The target was 2,4-dihydroxyhept-2-ene-1,7-dioic acid aldolase from Planktotalea frisia.

Target sequence: MKAIASFPTHSANRYLAQLCDHFGRKIKAEHGDAKGSIEFSFGRCQLTASDSDLEILAQADDQTRLDQVIGILTSHLERFAFRENPFLDWQKIETNQPT

Starting antibody Fv, numbered sequentially along each chain: VH: QVQLQQPGTDLVKPGASVKLSCKASGYSIIQFNLHWVKQRPGQGLEWIGNIHPYDDYINQNEKFKNKATLTVDKSSSTAYMHLSSLTSEDSAVYYCAIKYQGILYWGQGTTLTVSS VL: DIVMTQSQKFMSTSVGDRVSVTCKASQNINDNLAWYQQKPGQSPKALIYSATRRHSGVPDRFTGSGSGTDFTLTISDVQSEDLTEYFCEQYYDLPLTFGGGTKLEIK

This is the structural model for those sequences.
């Protein structure tokens, strides 16, 4: 199961690095070239920074675990980007099977 | 549904300590910052502090640094606030709340009465 | 600490009226402001976040406006259940701080 959100900001790469560095103290997390990844025990995420946007793709095996990934990422971004009042409108990604 | 369950009342004597509880249900407690707020009748609301249960990161209002201690027991999904050296000034309703995207979601509140 | 001031402690209004509750910050807080409703004996409930955005399930008659230091909660077509207390919260900086509250009463 997957969900995606974006946060408009001119500091996207800084927040990406903060998130990856923060979690990387205890779990597998890495970043470079305006991209990052974090591997939780209950799921994972991928982050992509542009000049004006931070995009986060969350992924887990079930809805309960996906909600944990979403919640932790959202609440930590709110802490790091406190003064920017971030809002993440998480959207489920539907899988379209190629035929 | 997110729910924060608090005991309704507690009665304690001056000079004692109390440990107020806040049990989370309907979500995983590690997802959000958990805040504590004091409300006295006819007086405003005062933020005591918060704790993030995932990394145990604490922010605390300077006014309460020698009064309140915040902890979480992840295994029981319960946040705690320990209040020490109680006086009549500590009689209040104490709320726990989680914050998600600009909104506080409040527990029921515990009415603490400090009386001789 | 950022001081949030609601200068009117009580306001009289009538069902069907339009009323505005004000909140002033002691410094610029951008749009990091929420409004809460609290009925007697109940915990607060969110109305507005980010100064102007309505929380899910909040009726359209509640609107938030303002930015920076001056903020307003406007209730159009006041209903009897709206005759209760309202307070603002800033979340621009820690400690989080709240307005003193404004109680709406029947005229």

All structures and effects described here were computed, not measured by experiment.

## Mutant 1: heavy-chain 31 and 52

Heavy-chain p.Gln31Met/p.His52Tyr appeared, in the prediction, to improve binding. In CDR-H1, Met31 gave up the glutamine's hydrogen bond to the backbone of target Asp67. It still lay against target Asp67, Gln68 and Gly71 and kept a backbone hydrogen bond to Ser75. In CDR-H2, Tyr52 lost the histidine's hydrogen bond to target Ser75 but extended its packing from His76 to Arg79. Broader packing may have outweighed the lost bonds, though neither substitution could yet take the credit. This mutant became the running best.

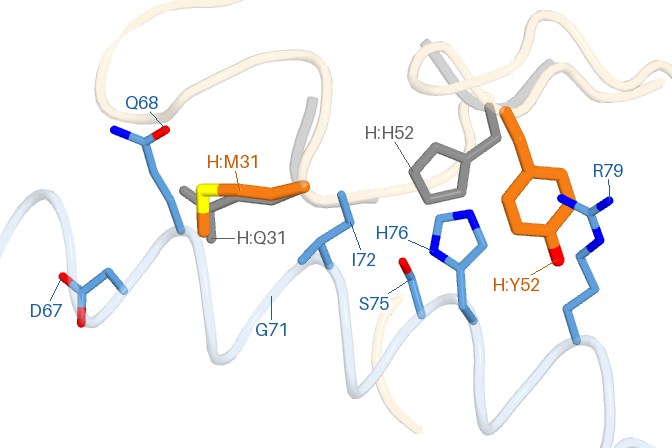
Heavy-chain p.Gln31Met/p.His52Tyr near target Asp67, Gln68, Ser75, His76 and Arg79, with old side chains gray, new ones orange and target residues blue. Each close-up shows one of several predicted models, with close polar atoms joined by dashes; the text follows the consensus of the predictions, so the two can differ.

## Mutant 2: heavy-chain 31 and 100

On this prediction, heavy-chain p.Met31Glu/p.Tyr100Gly would make binding much weaker. No reliable pose emerged, so the new contacts were unknown. Glutamate might have been repelled by target Asp67, while glycine removed the CDR-H3 ring that had rested on target Thr74. Either could have been responsible, and neither was kept.

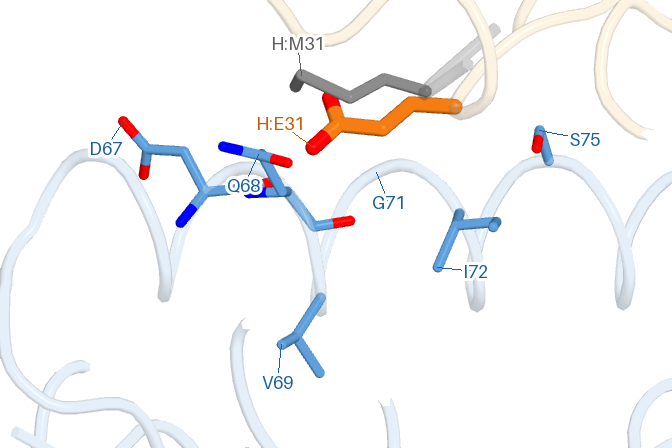
Heavy-chain p.Met31Glu, laid onto the earlier pose, near target Asp67, Gln68 and Gly71.

## Mutant 3: heavy-chain 54

The predicted change in binding for heavy-chain p.Tyr54Trp was an increase. In CDR-H2, Tyr54 had contacted target Phe23, Lys26 and Ile72, with a backbone hydrogen bond to Lys26. Tryptophan preserved all of this and also reached target His22, Ile27 and His76. Its larger ring system probably filled this partly hydrophobic surface more completely. Trp54 joined the running best.

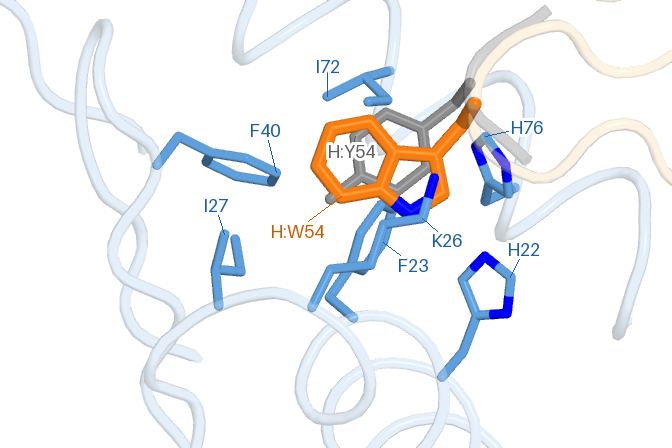
Heavy-chain p.Tyr54Trp among target His22, Phe23, Lys26, Ile27, Ile72 and His76.

## Mutant 4: heavy-chain 55

In the modelled complex, the heavy-chain p.Asp55Ser mutant bound far less favorably than the running best. Asp55, in CDR-H2, had leaned on target His22 and formed a salt bridge with Arg79. The mutant could not be placed reliably, but a short, neutral serine cannot form that bridge, which plausibly explained the loss. Asp55 stayed.

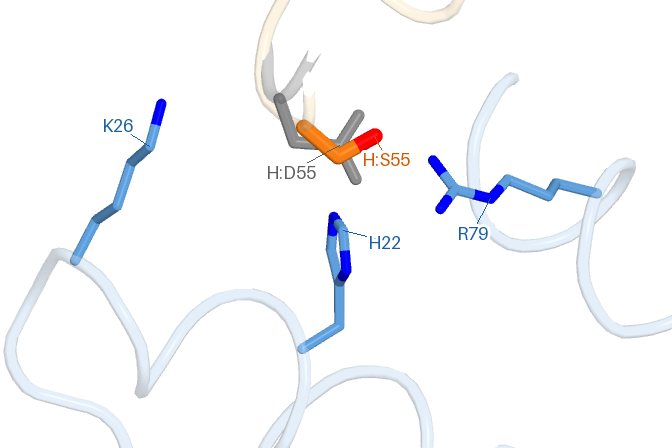
Heavy-chain p.Asp55Ser, laid onto the earlier pose, near target His22, Lys26 and Arg79.

## Mutant 5: heavy-chain 32

According to the structural model, heavy-chain p.Phe32Trp left binding essentially unaffected. Phe32 had only grazed target Gly71 and Ser75, and tryptophan grazed Ser75 alone. Elsewhere in CDR-H1, heavy-chain Tyr27 gained contacts with target Thr64 and Asp67, while heavy-chain Ser28, Ile30 and Met31 each lost one. The larger ring apparently found little to rest on and was not kept.

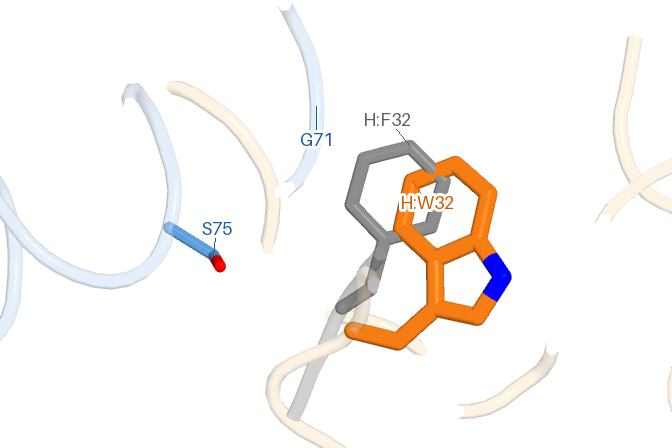
Heavy-chain p.Phe32Trp beside target Gly71 and Ser75.

## Mutant 6: heavy-chain 31 and light-chain 92

Heavy-chain p.Met31Ser with light-chain p.Tyr92Gln appeared to have almost no effect on predicted binding. Ser31 lost the packing on target Asp67 and Gln68, but hydrogen-bonded to the Gln68 backbone and lay against Gly71 and Ile72. In CDR-L3, Gln92 gave up the tyrosine's contact with target Arg83 and only brushed Phe82 and Asn85. Both positions may have been tolerant, or their effects may have cancelled. The running best stood.

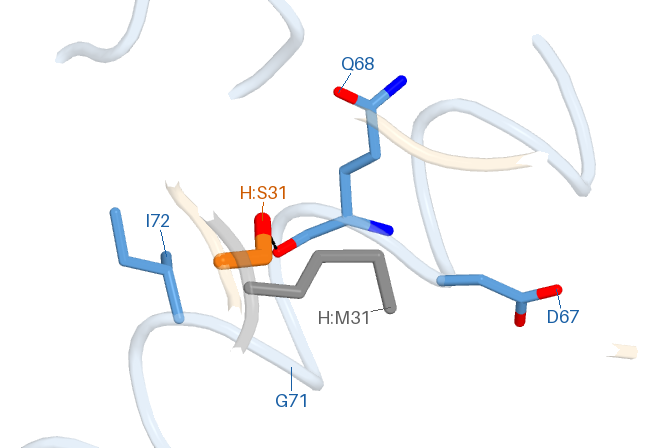
Heavy-chain p.Met31Ser near target Asp67, Gln68, Gly71 and Ile72.

## Mutant 7: heavy-chain 32

On this prediction, heavy-chain p.Phe32Ile would make binding about the same. Isoleucine made no lasting target contact, but the phenylalanine had offered little to lose. With both larger and smaller replacements tolerated, this position seemed peripheral. Phe32 remained.

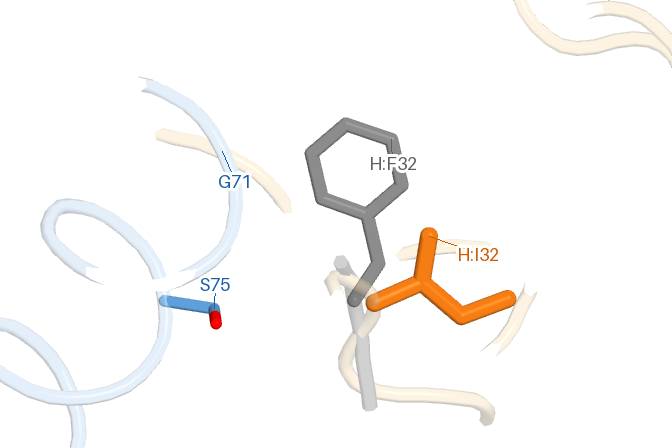
Heavy-chain p.Phe32Ile beside target Gly71 and Ser75.

## Mutant 8: heavy-chain 54 and light-chain 94

The computed change in binding for heavy-chain p.Trp54Tyr with light-chain p.Leu94Asn was a decrease. Tyr54 surrendered the contacts with target His22, Ile27 and His76. In CDR-L3, polar Asn94 lost the leucine's hydrophobic contact with target Phe82. Mutant 3 suggested that reverting position 54 could account for the decline, leaving the share of Asn94 uncertain. Both were dropped.

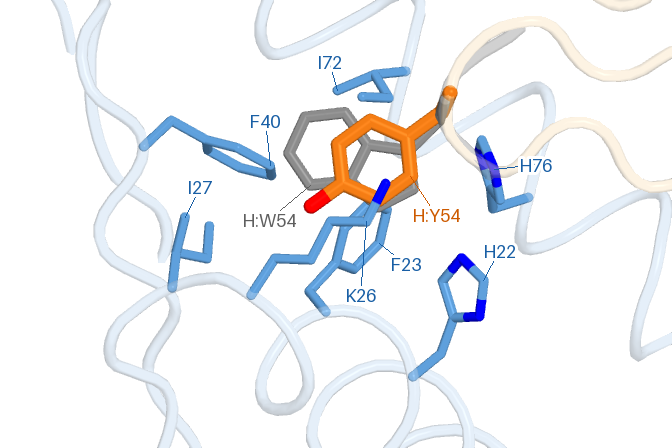
Heavy-chain p.Trp54Tyr among target His22, Phe23, Lys26, Ile27, Ile72 and His76.

## Mutant 9: light-chain 49

In the modelled complex, the light-chain p.Tyr49Met mutant bound about as favorably as the running best. This framework position rested on target Phe87 with either side chain. A flexible hydrophobic residue apparently served as well as an aromatic ring, but Tyr49 was retained.

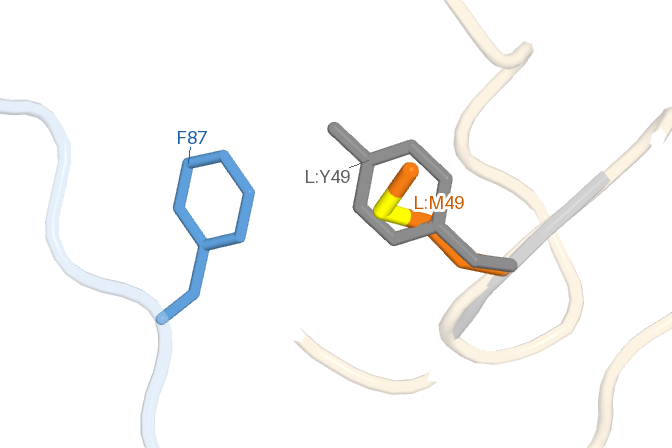
Light-chain p.Tyr49Met beside target Phe87.

## Mutant 10: heavy-chain 28

According to the structural model, heavy-chain p.Ser28Asn left binding largely unchanged. Asparagine kept this CDR-H1 position against target Gln68 and added a hydrogen bond to it. Such a bond may gain little when it merely replaces bonds to water. The substitution was not carried forward.

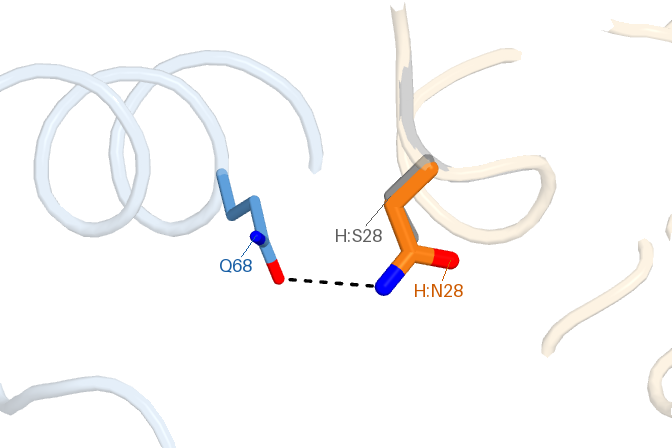
Heavy-chain p.Ser28Asn beside target Gln68.

## Mutant 11: heavy-chain 54 and 101

Heavy-chain p.Trp54Leu/p.Gln101Phe appeared, in the prediction, to impair binding severely. Leu54 touched only target Phe23 and His76 and lost the backbone hydrogen bond to Lys26. In CDR-H3, Phe101 kept the glutamine's packing on target Thr74, Phe87 and Leu88 and its backbone hydrogen bond to Glu78. The ring also pressed against Glu78, but could not replace the side-chain hydrogen bond to the Leu88 backbone. Both changes could have contributed, and the running best stood.

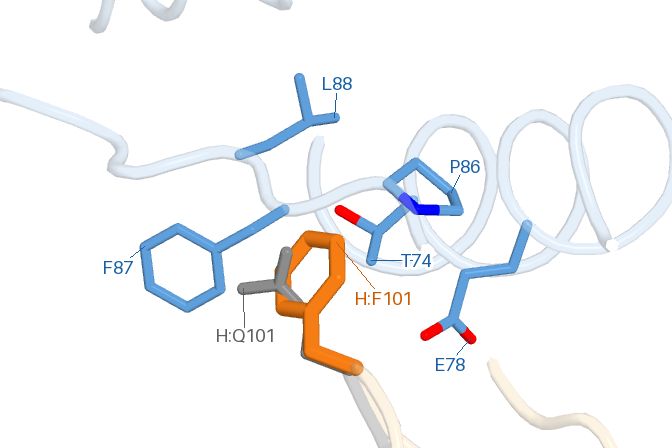
Heavy-chain p.Gln101Phe near target Thr74, Glu78, Phe87 and Leu88.

## Mutant 12: heavy-chain 31

On this prediction, heavy-chain p.Met31Gln would make binding little different. Restoring glutamine traded packing on target Asp67 for a hydrogen bond to its backbone, leaving the other contacts intact. Since the two residues seemed interchangeable here, Tyr52 had probably supplied the gain in mutant 1. Met31 stayed.

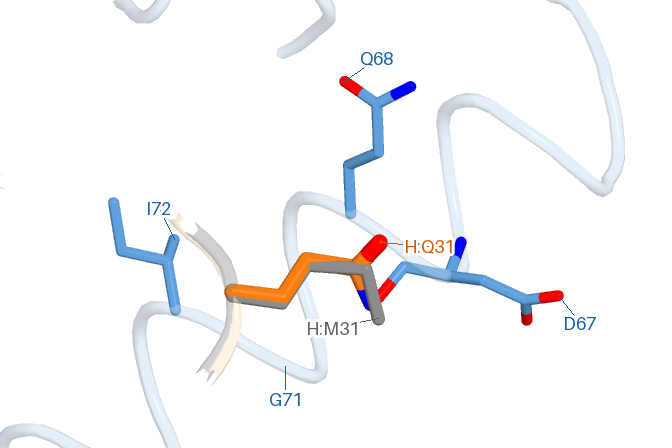
Heavy-chain p.Met31Gln near target Asp67, Gln68, Gly71 and Ile72.

## Mutant 13: heavy-chain 54

The predicted change in binding for heavy-chain p.Trp54Leu alone was a decrease. Leucine again reached only target Phe23 and His76, and heavy-chain Tyr52 lost its contact with His76. Hydrophobicity without the breadth of tryptophan seemed insufficient, so Trp54 stayed. The decline was smaller than in mutant 11, suggesting that Phe101 had added a cost of its own.

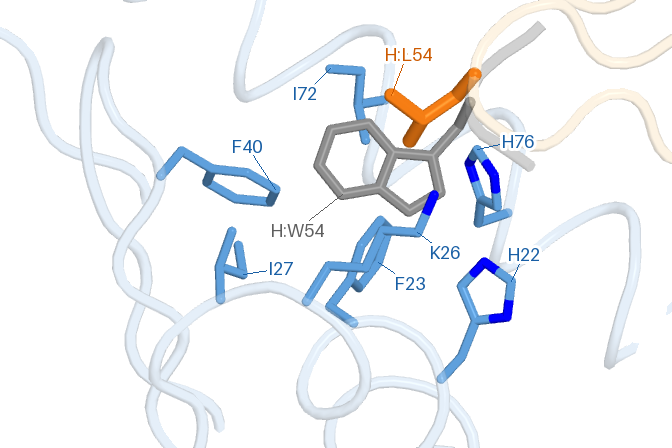
Heavy-chain p.Trp54Leu among target His22, Phe23, Lys26, Ile27, Ile72 and His76.

## Mutant 14: heavy-chain 30

In the modelled complex, the heavy-chain p.Ile30Tyr mutant bound roughly as favorably as the running best. Ile30, in CDR-H1, had nestled against target Phe42 and Ile72, whereas tyrosine only skimmed Ile72 and His76. Heavy-chain Trp54 also lost contact with target His76, while light-chain Asn32 gained a hydrogen bond to target Asn85. These changes did not clearly explain the even result. Ile30 was retained.

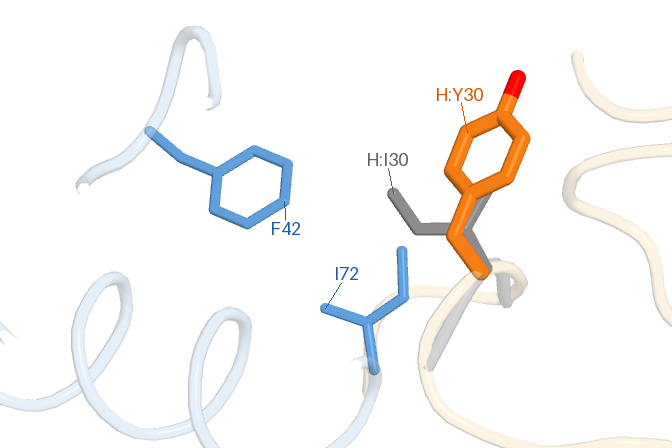
Heavy-chain p.Ile30Tyr near target Phe42 and Ile72.

## Mutant 15: heavy-chain 99 and light-chain 92

According to the structural model, heavy-chain p.Lys99Glu with light-chain p.Tyr92Arg left binding about the same. In CDR-H3, Lys99 had made only marginal contact with target Glu78, and glutamate put a like charge close to it. Arg92 exchanged packing on target Arg83 for a hydrogen bond to its backbone. Any repulsion may have been weak or offset. Neither substitution was kept.

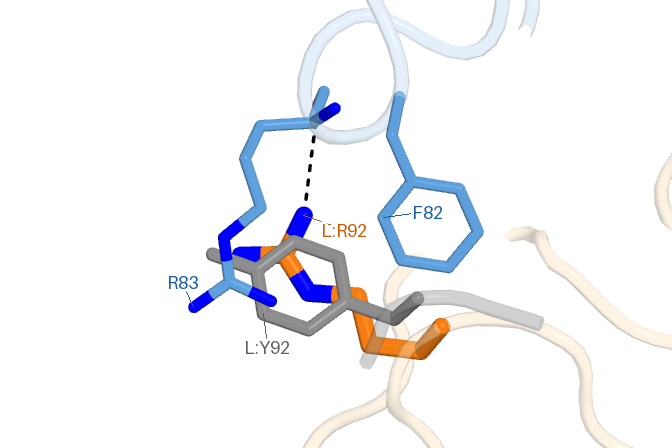
Light-chain p.Tyr92Arg near target Phe82 and Arg83.

## Mutant 16: heavy-chain 52 and light-chain 31

Heavy-chain p.Tyr52Val with light-chain p.Asp31Ser appeared to impair predicted binding greatly. Valine scarcely reached target His76 and Arg79, where the tyrosine had rested, and heavy-chain Asp55 lost both its contact with target His22 and its salt bridge to Arg79. Light-chain position 31, in CDR-L1, only brushed target Asn85 before and after. Val52 was therefore the likelier cause, although it was not tested alone. The running best stood.

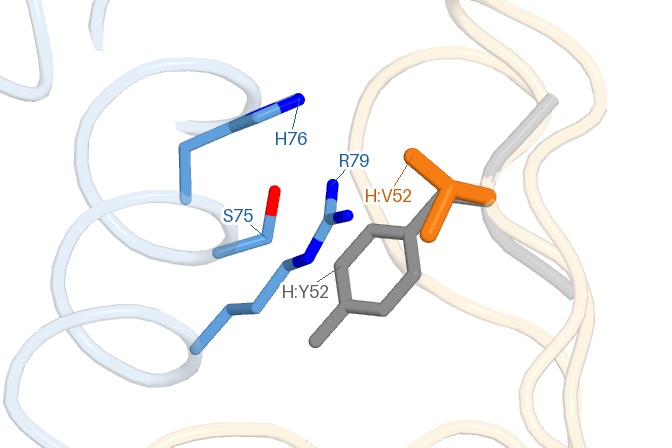
Heavy-chain p.Tyr52Val near target Ser75, His76 and Arg79.

## Mutant 17: heavy-chain 102

On this prediction, heavy-chain p.Gly102Arg would make binding stronger. Gly102, in CDR-H3, had hardly touched target Glu78. Arginine reached a target loop, lying against Asn85 and Phe87 and hydrogen-bonding to the Asn85 backbone. Its long side chain and polar tip seemed well suited to this mixed surface. CDR-H1 contacts also shifted, but the same shift had brought no gain in mutants 5 and 15. Arg102 joined the running best.

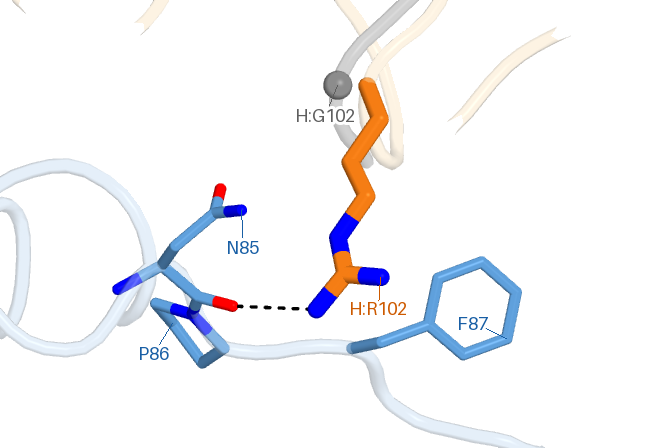
Heavy-chain p.Gly102Arg near target Asn85, Pro86 and Phe87.

## Mutant 18: light-chain 32

The computed change in binding for light-chain p.Asn32Asp was negligible. Both side chains hydrogen-bonded from CDR-L1 to target Asn85, so the added charge apparently mattered little beside this neutral partner. Asn32 remained.

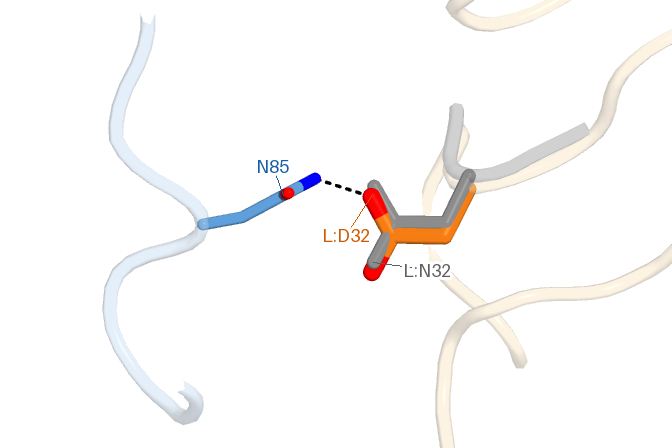
Light-chain p.Asn32Asp beside target Asn85.

## The resulting design

The overall best was mutant 17, carrying heavy-chain p.Gln31Met/p.His52Tyr/p.Tyr54Trp/p.Gly102Arg and an unchanged light chain. It was predicted to bind far better than the starting antibody, with a confidently modelled interface.

Final sequence: VH: QVQLQQPGTDLVKPGASVKLSCKASGYSIIMFNLHWVKQRPGQGLEWIGNIYPWDDYINQNEKFKNKATLTVDKSSSTAYMHLSSLTSEDSAVYYCAIKYQRILYWGQGTTLTVSS VL: DIVMTQSQKFMSTSVGDRVSVTCKASQNINDNLAWYQQKPGQSPKALIYSATRRHSGVPDRFTGSGSGTDFTLTISDVQSEDLTEYFCEQYYDLPLTFGGGTKLEIK

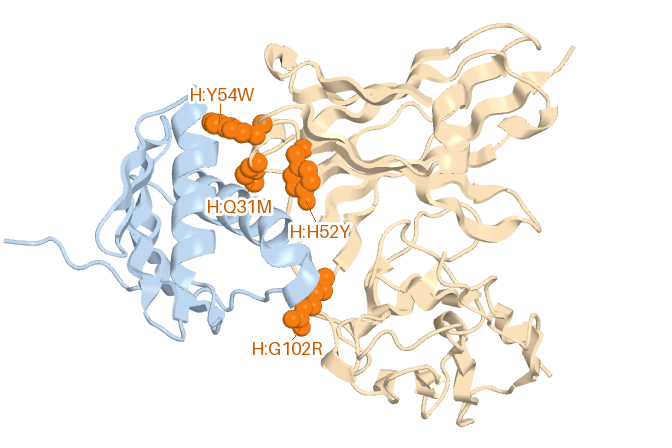
The whole final complex, with the target pale blue, the binder pale orange and side chains that differ from the start shown as orange spheres.

## What the predictions favored

In CDR-H2, the predictions favored a broad aromatic side chain at heavy-chain 54, where tryptophan covered target His22, Phe23, Lys26, Ile27, Ile72 and His76. They also favored a negative charge at heavy-chain 55 opposite target Arg79, and probably an aromatic ring at heavy-chain 52 across target His76 and Arg79.

In CDR-H3, they favored a long side chain able to donate hydrogen bonds at heavy-chain 102, where arginine met target Asn85 and Phe87. Heavy-chain Gln101, bonded to the backbone of target Leu88, and heavy-chain Tyr100, resting on target Thr74, seemed worth preserving, although both were changed only in pairs. Heavy-chain 28, 30 and 32 and light-chain 32 and 49 tolerated the replacements tried without benefiting, and heavy-chain 31 accepted methionine or glutamine.

The predictions argued against shrinking heavy-chain 54 or removing the charge at heavy-chain 55. With less certainty, they also argued against heavy-chain Val52, Phe101 and the pairing of Glu31 with Gly100.